# A nanobody against an SMc04008-like domain-containing protein

The target is an SMc04008-like domain-containing protein from Sphingomonadales. Its site is a mostly helical surface with a few loop residues, offering a mixture of charged, polar and hydrophobic side chains. The binder is a nanobody (VHH) of 121 residues. All structures and effects on binding described here come from computation, not from experiment.

Target sequence: MPTLDTLDDAVAAKAFRRLVRHLRHRSDAQNVDLMGLAGFCRNCLGDWVAEAGGLSKEEGREIVYGMPYAEWKARHQVEATPDQLERMEESVKRNHVEALLDDALDDSFPASDPPSMTDPGR

Starting nanobody: QWQLVESGGGLVQAGGSLRLSCTASGFTISSYDMGWYRQTAGNEREWVAWITSGGRTGYADSVKGRFTISRDNAKNTVYLQMNSLKPEDTAVYYCAAWAEVPDHPDDLIYWGQGTPVTVSS

Computed backbone of the complex, before any changes:
Amino acid sequence: MPTLDTLDDAVAAKAFRRLVRHLRHRSDAQNVDLMGLAGFCRNCLGDWVAEAGGLSKEEGREIVYGMPYAEWKARHQVEATPDQLERMEESVKRNHVEALLDDALDDSFPASDPPSMTDPGR
Amino acid sequence: QWQLVESGGGLVQAGGSLRLSCTASGFTISSYDMGWYRQTAGNEREWVAWITSGGRTGYADSVKGRFTISRDNAKNTVYLQMNSLKPEDTAVYYCAAWAEVPDHPDDLIYWGQGTPVTVSS
Repeated sequence: MPTLDTLDDAVAAKAFRRLVRHLRHRSDAQNVDLMGLAGFCRNCLGDWVAEAGGLSKEEGREIVYGMPYAEWKARHQVEATPDQLERMEESVKRNHVEALLDDALDDSFPASDPPSMTDPGR
Repeated sequence: QWQLVESGGGLVQAGGSLRLSCTASGFTISSYDMGWYRQTAGNEREWVAWITSGGRTGYADSVKGRFTISRDNAKNTVYLQMNSLKPEDTAVYYCAAWAEVPDHPDDLIYWGQGTPVTVSS
């Protein structure tokens, strides 16, 4: 039985592409909604692609959106409501706490790249 | 405080040209994506053009080939060159800046006050 860590890379890649294509169909779900619910958004996925591939932030985001991020903003971003912002802010606080815990655990071992924190898309 | 001030609007005959300017104060546009929107009475603002901090551009289909967005970071100014104007281009034109905020999933949008453009037939 494969675990997440032993899952074949090709299987993981197919599942990731399906996730991205699904999110492209759900432009009604604003990034503020995704962040508020789950602590990540499309920009997070783009930034993770960029980090993994040695790409710029703009390039990673364009891969996820299927268009330049500036165009996606122009076409699809709707101004957030106060309730959406409140949920998002609570979620960002939770992400920050988790990042501090991860840094504390990493400091207990020989160096790995600390995440350069404050990735707002996480 | 951050301000965007548009200028260059006015009355022009169909087929004519106008150049809109948007000058920023309180911040430097060089790191920000910028854009132009327009609005007619009773309707939502519609996107016209965007330009990234790196100079890539995009246009709404209705203006593609007729309008050109550009930036002059030394003058802290964004331009919209509007050629071959049509009566349906009549609107109030707004400059916008998208500011990335750490830990926020959306860019904040800063709006100008708008400059009216009237294209007569």

Residues are numbered sequentially along each chain, not by an antibody scheme.

In the starting model, the nanobody's W47 and W50 lie against a target stretch running from P68 to R75, and its R56 pairs with target E58 and E62. Binder D33, W98 and D107 gather around target K73. Further CDR3 residues reach across the site, E100 to target K57 and R61, and P105 to a patch around M35 and M88. Each design is made from, and compared with, the best one so far, called the reference.

## CDR2 and CDR1

If R56→T is engineered into the starting nanobody, the target is predicted to find it a far looser partner. In CDR2, R56 forms salt bridges with target E58 and E62 and rests against P68. Threonine is short and uncharged, so it presumably cannot replace these interactions, although the design yields no reliable pose in which to check. The starting nanobody remains the reference.

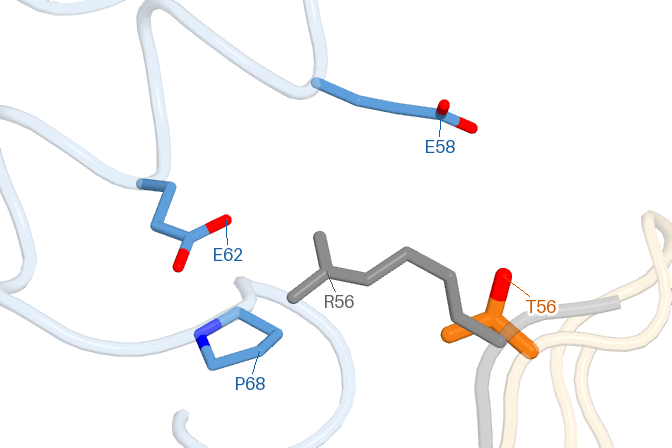
The R56→T edit beside target E58, E62 and P68, with the old side chain in gray, the new one in orange and target residues in blue. The close-ups each come from a single predicted structure, whose polar contacts are dashed; only those that persist from model to model count as bonds in the text.

The computed outcome of Y32→D for engagement of the target is an improvement. Neither tyrosine nor aspartate at this CDR1 position keeps a steady contact with the target. The difference appears in CDR3, where binder D107 gains a backbone hydrogen bond and packing with target Y69. The effect may be indirect, through loop shape or local charge, but the contacts do not show how. D32 is carried forward in the new reference.

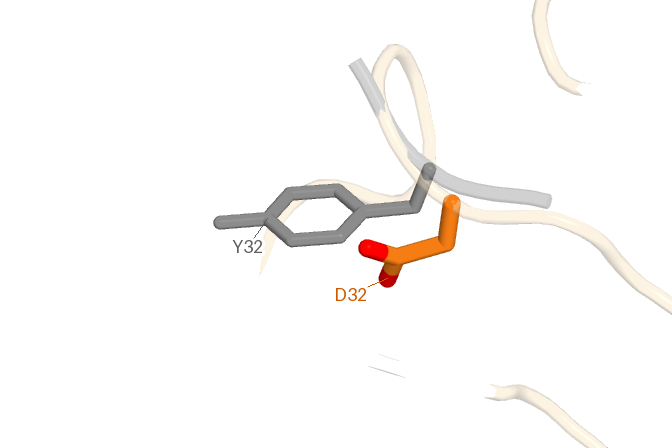
The Y32→D edit, with no target residue near enough to be drawn.

## Around target K73 and the E58/E62 pair

The predicted affinity conferred by W98→D trails that of the reference by a wide margin. W98, near the start of CDR3, lies against target K73, and with aspartate there the complex has no dependable pose. An acid might seem a natural partner for lysine, but binder D33 and D107 already pair with it. The edit probably crowds in more negative charge while removing a broad surface for the lysine's hydrocarbon chain to lie on.

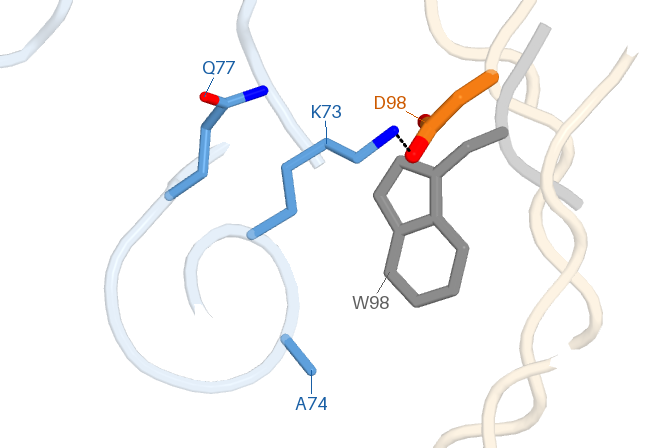
The W98→D edit with target K73, A74 and Q77.

Modelled affinity after R56→N stands below that of the reference. Asparagine holds no lasting contact with the target, so the bridges to E58 and E62 and the packing against P68 disappear. Binder D107 also lets go of target Y69, while I109 picks up Q77. A short, neutral amide appears to be no substitute for a long cation facing two glutamates.

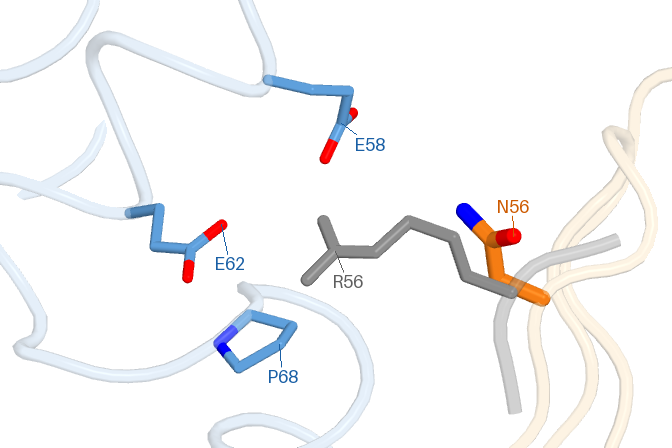
The R56→N edit with target E58, E62 and P68.

The R56→L variant's predicted binding underperforms the reference. Leucine could in principle preserve the hydrophobic contact with target P68, yet it settles against neither that proline nor the glutamates. Elsewhere, binder E100 loses its bridge to target K57, and D107 loses Y69. Taken with threonine and asparagine, this suggests that position 56 depends on arginine's charge, its reach or both.

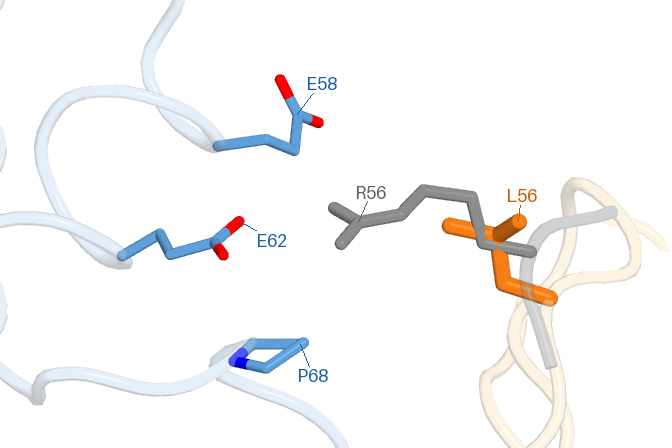
The R56→L edit with target E58, E62 and P68.

The D33→L/R56→Y design is expected to leave the nanobody far less able to bind the target. It removes salt bridges in two places, from binder D33 to target K73 and from R56 to the glutamate pair, and no trustworthy pose emerges. Neither replacement carries a charge, which plausibly explains the loss, but the share due to each edit cannot be separated.

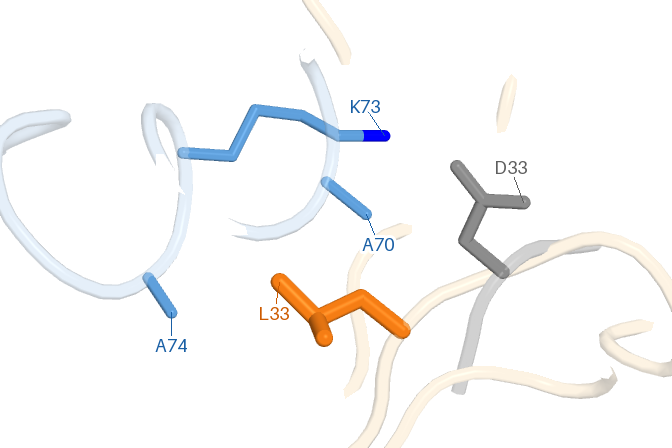
The D33→L edit with target A70, K73 and A74.

With W98→Y built in, the target is predicted to find the nanobody a looser partner. Tyrosine lies against target K73 just as tryptophan does, and binder I109 gains a contact with Q77, so the contacts alone do not explain the decline. The larger indole ring may simply cover this surface better.

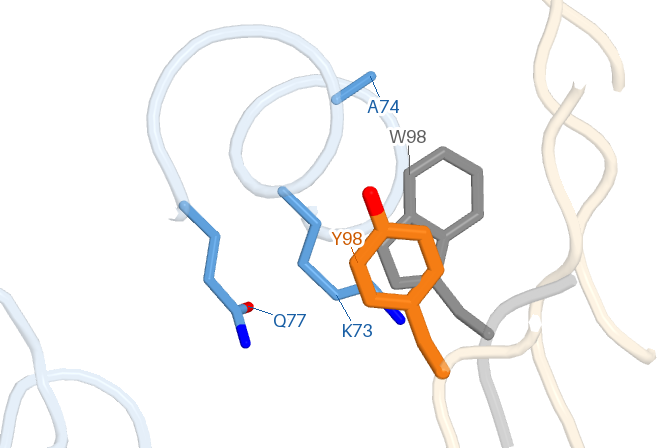
The W98→Y edit with target K73, A74 and Q77.

The modelled outcome of W98→Q/D107→Q for target engagement is a loss. Q98 still lies against target K73 and adds a hydrogen bond to it. Position 107 gives up its salt bridge with K73 and its hold on Y69, instead touching target V32 and M88 and hydrogen bonding to Q77. Binder D106 takes over the bridge to K73, while E100 loses target K57 and P105 loses V32 and N43. CDR3 seems to rearrange to keep an acid on the lysine, at a cost elsewhere, though neither edit can be blamed alone. The reference still carries only Y32→D.

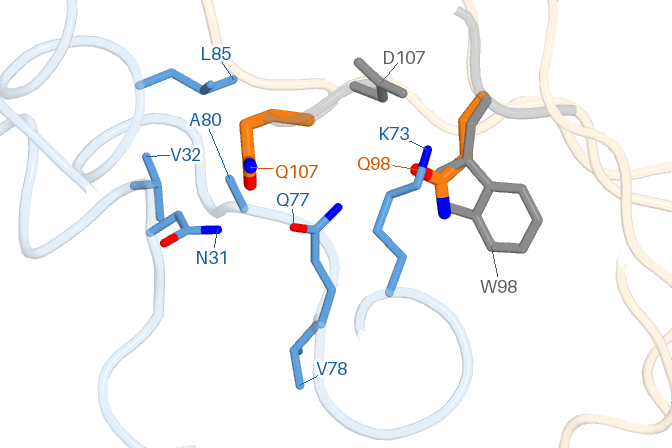
The W98→Q/D107→Q edits, with the old binder laid onto the new pose, near target residues including V32, K73 and Q77.

## The middle of CDR3

The computed affinity conferred by P105→V exceeds that of the reference. Proline touches target N31, V32, M35, C41 and M88 and makes a backbone hydrogen bond to N43. Valine keeps only the methionines, but neighbouring binder H104 now makes the backbone bond to N43 and nestles against N43 and C44. A likely reading is that valine remains hydrophobic enough for this patch while releasing the backbone from proline's ring, letting the loop seat differently. A residue's own contacts can thus shrink while the design improves. V105 joins the reference.

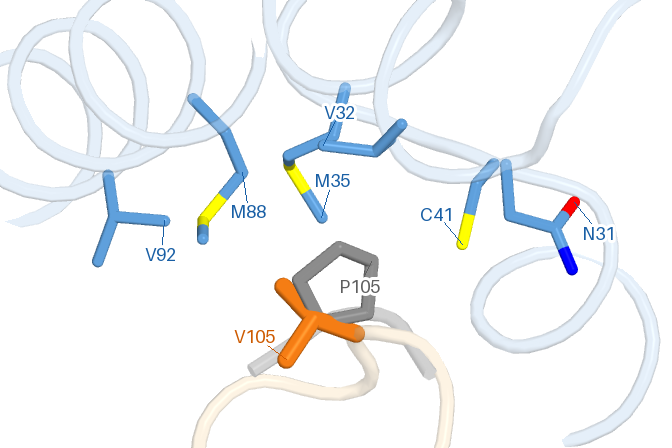
The P105→V edit with target N31, V32, M35, C41, M88 and V92.

Predicted affinity after D103→E/D106→N stands below that of this new reference. Binder D103 touches target V92 and hydrogen bonds to H96, whereas the longer glutamate pairs with R122 at the target's C-terminus. D106 hydrogen bonds to target N31 and Y69 and lies against N31 and Q77, whereas asparagine only rests on V32. Backbone bonds from binder H104 to N43 and from D107 to Y69 also go. Both edits look conservative, yet together they appear to disrupt a polar network that the new salt bridge does not make up for. Neither is kept.

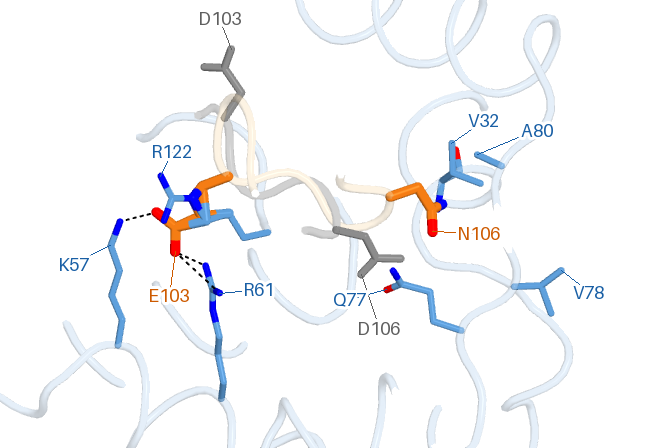
The D103→E/D106→N edits with target residues including V32, K57, Q77 and R122.

The A99→V/P102→N variant's modelled binding outperforms the reference. Neither position has a persistent target contact before or after. Around them, binder W98 and D106 gain hydrogen bonds to target Q77, D103 leaves V92 for a salt bridge with K57, and H104 loses its contacts with N43. The edits probably reshape the loop from within, through added bulk at 99, removal of the proline at 102 or both. The pair is carried forward.

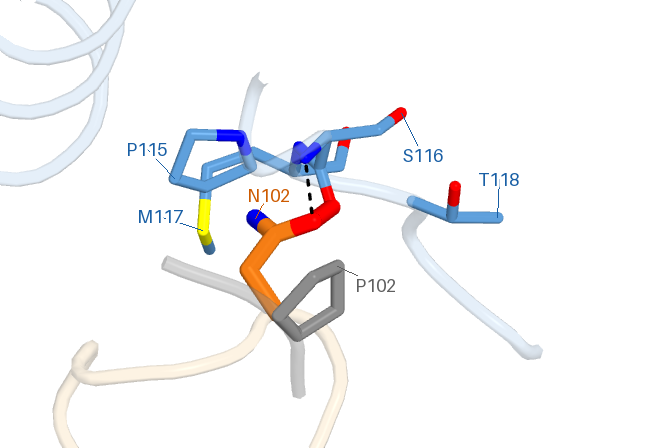
The P102→N edit with target P115, S116, M117 and T118.

## CDR3 and the surface around target Y69 and Q77

The D107→E design is expected to leave the nanobody less able to bind. Aspartate bridges to target K73, lies against Y69 and K73, and makes backbone hydrogen bonds to Y69 and Q77. Glutamate instead bonds to the target backbone at N31, V32 and A80, and the pose shifts. Binder V101 gains contacts with target L85 and M88, but W98 loses its bond to Q77, D103 its bridge to K57 and D33 its contact with A70. Since the charge is unchanged, the extra methylene group seems to be more than this spot can accommodate.

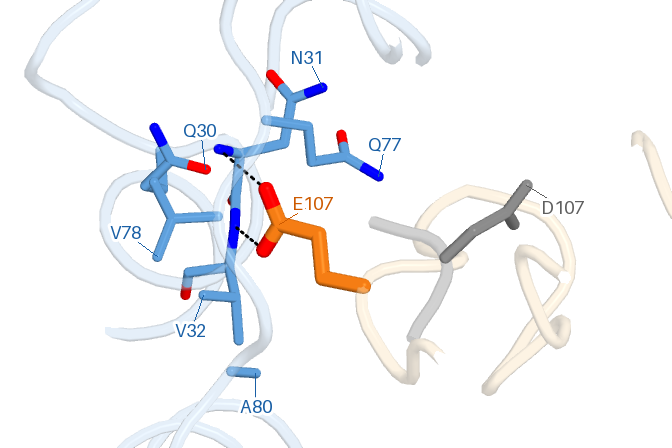
The D107→E edit, with the old binder laid onto the new pose, near target residues including N31, V32, Q77 and A80.

If N102→G is introduced, the target is predicted to find the nanobody a tighter partner. Glycine, like asparagine, has no stable contact with the target, and the gain seen is that binder H104 lies against target C44. Glycine allows backbone angles that other residues disfavour, so it may ease the turn of the loop. The result also suggests that the earlier paired improvement does not require asparagine's side chain. This design becomes the reference.

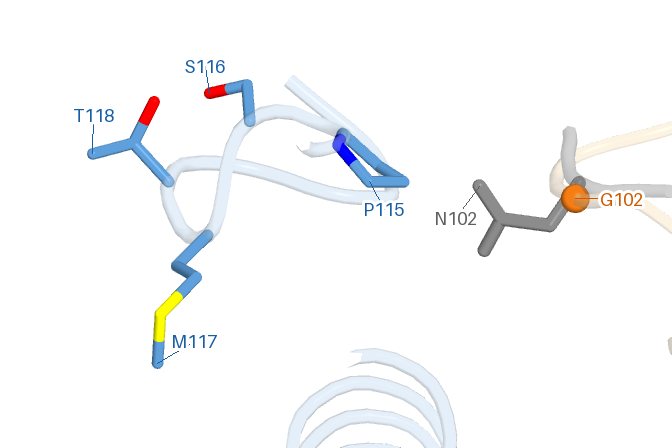
The N102→G edit with target P115, S116, M117 and T118.

For engagement of the target, the computed outcome of L108→V is a loss. Leucine only grazes target L85, and the shorter valine keeps no regular contact at all. The hydrogen bond from binder W98 to target Q77 also disappears. So light a touch seems unlikely to explain the result by itself, and leucine may help support the loop in a way that a β-branched residue cannot.

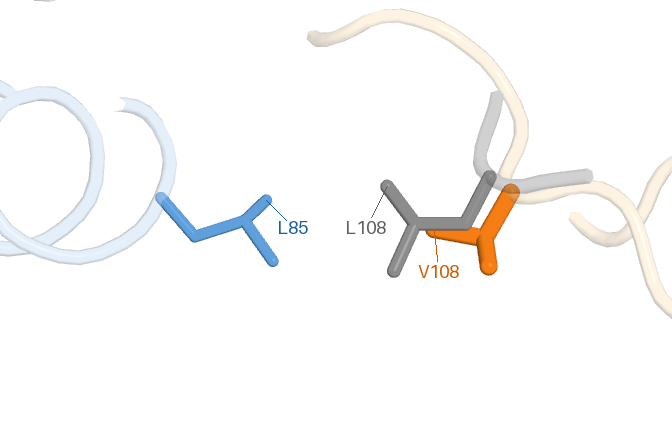
The L108→V edit with target L85.

The predicted affinity conferred by D106→H falls far behind that of the reference. Aspartate hydrogen bonds to target N31, Y69 and Q77, linking separate parts of the site. Histidine makes none of these bonds and leans on V32, Q77 and A80 in a shifted pose. Binder E100 gains a bridge to target R61 and V105 touches M35, but D33, W98 and H104 lose contacts with A70, Q77 and C44, respectively. A compact carboxylate apparently fits among these hydrogen bond donors much better than a bulkier, largely neutral ring.

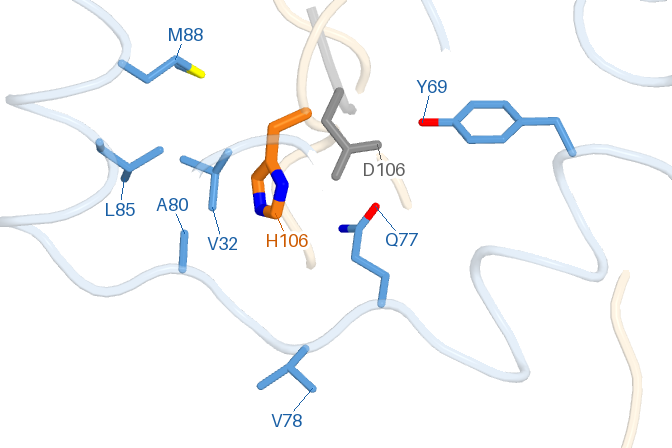
The D106→H edit with target residues including V32, Y69, Q77 and A80.

The V101→I/D107→N design is expected to leave the nanobody much less able to bind the target. V101 has no steady contact, and isoleucine merely brushes target L85. Asparagine at 107 abandons Y69, K73 and Q77 for V32, L85 and M88. The pose moves, and binder D33, W98 and H104 lose contacts with target A70, Q77 and D47, although H104 gains a backbone bond to N43 and V105 reaches N31. Loss of the charge facing K73 is a plausible cause, but the edit at 101 may contribute. The reference is unchanged.

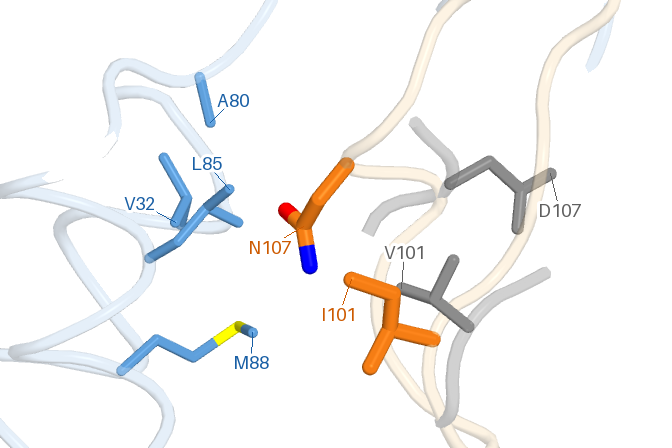
The V101→I/D107→N edits, with the old binder laid onto the new pose, near target V32, A80, L85 and M88.

## The whole interface

The best design overall is the one produced by N102→G. Relative to the start it carries Y32→D/A99→V/P102→G/P105→V. Its predicted binding is far better, and its interface is modelled with confidence.

Final nanobody: QWQLVESGGGLVQAGGSLRLSCTASGFTISSDDMGWYRQTAGNEREWVAWITSGGRTGYADSVKGRFTISRDNAKNTVYLQMNSLKPEDTAVYYCAAWVEVGDHVDDLIYWGQGTPVTVSS

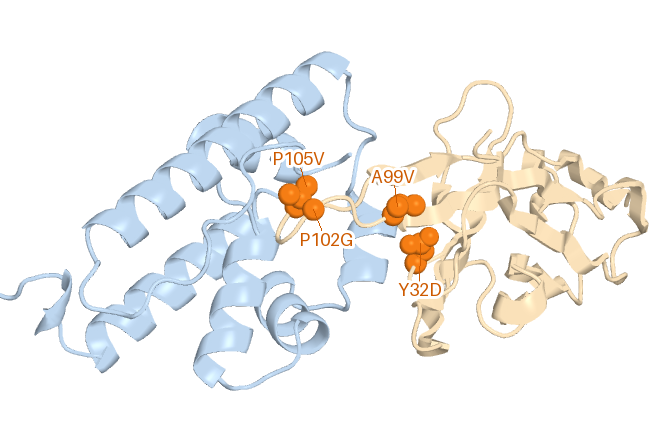
The final complex, with the target in pale blue, the binder in pale orange and the side chains that differ from the start as orange spheres.

The predictions favor a binder that surrounds target K73 with aspartates at 33 and 107 and a large aromatic ring, tryptophan, at 98. They favor another aspartate at 106 for target N31, Y69 and Q77, and arginine at 56 for E58 and E62. The case for D33 is less direct, since it is changed only alongside another edit. In the final model, binder D103 also pairs with target K57, H104 meets C44 and D47, and the small hydrophobic V105 rests on M88 with a backbone bond to N43. Binder W47 and W50 cover the target stretch from P68 to R75, and I109 and W111 meet E79, though these four positions are untested.

Away from direct contact, the predictions favor aspartate at 32 and glycine at 102, with valine at 99 kept but never assessed alone. Such positions probably help by setting loop shape. The models argue against neutral replacements for R56, smaller side chains at 98 or 108, histidine at 106, and lengthening or neutralizing D107, even where the substitution looks conservative.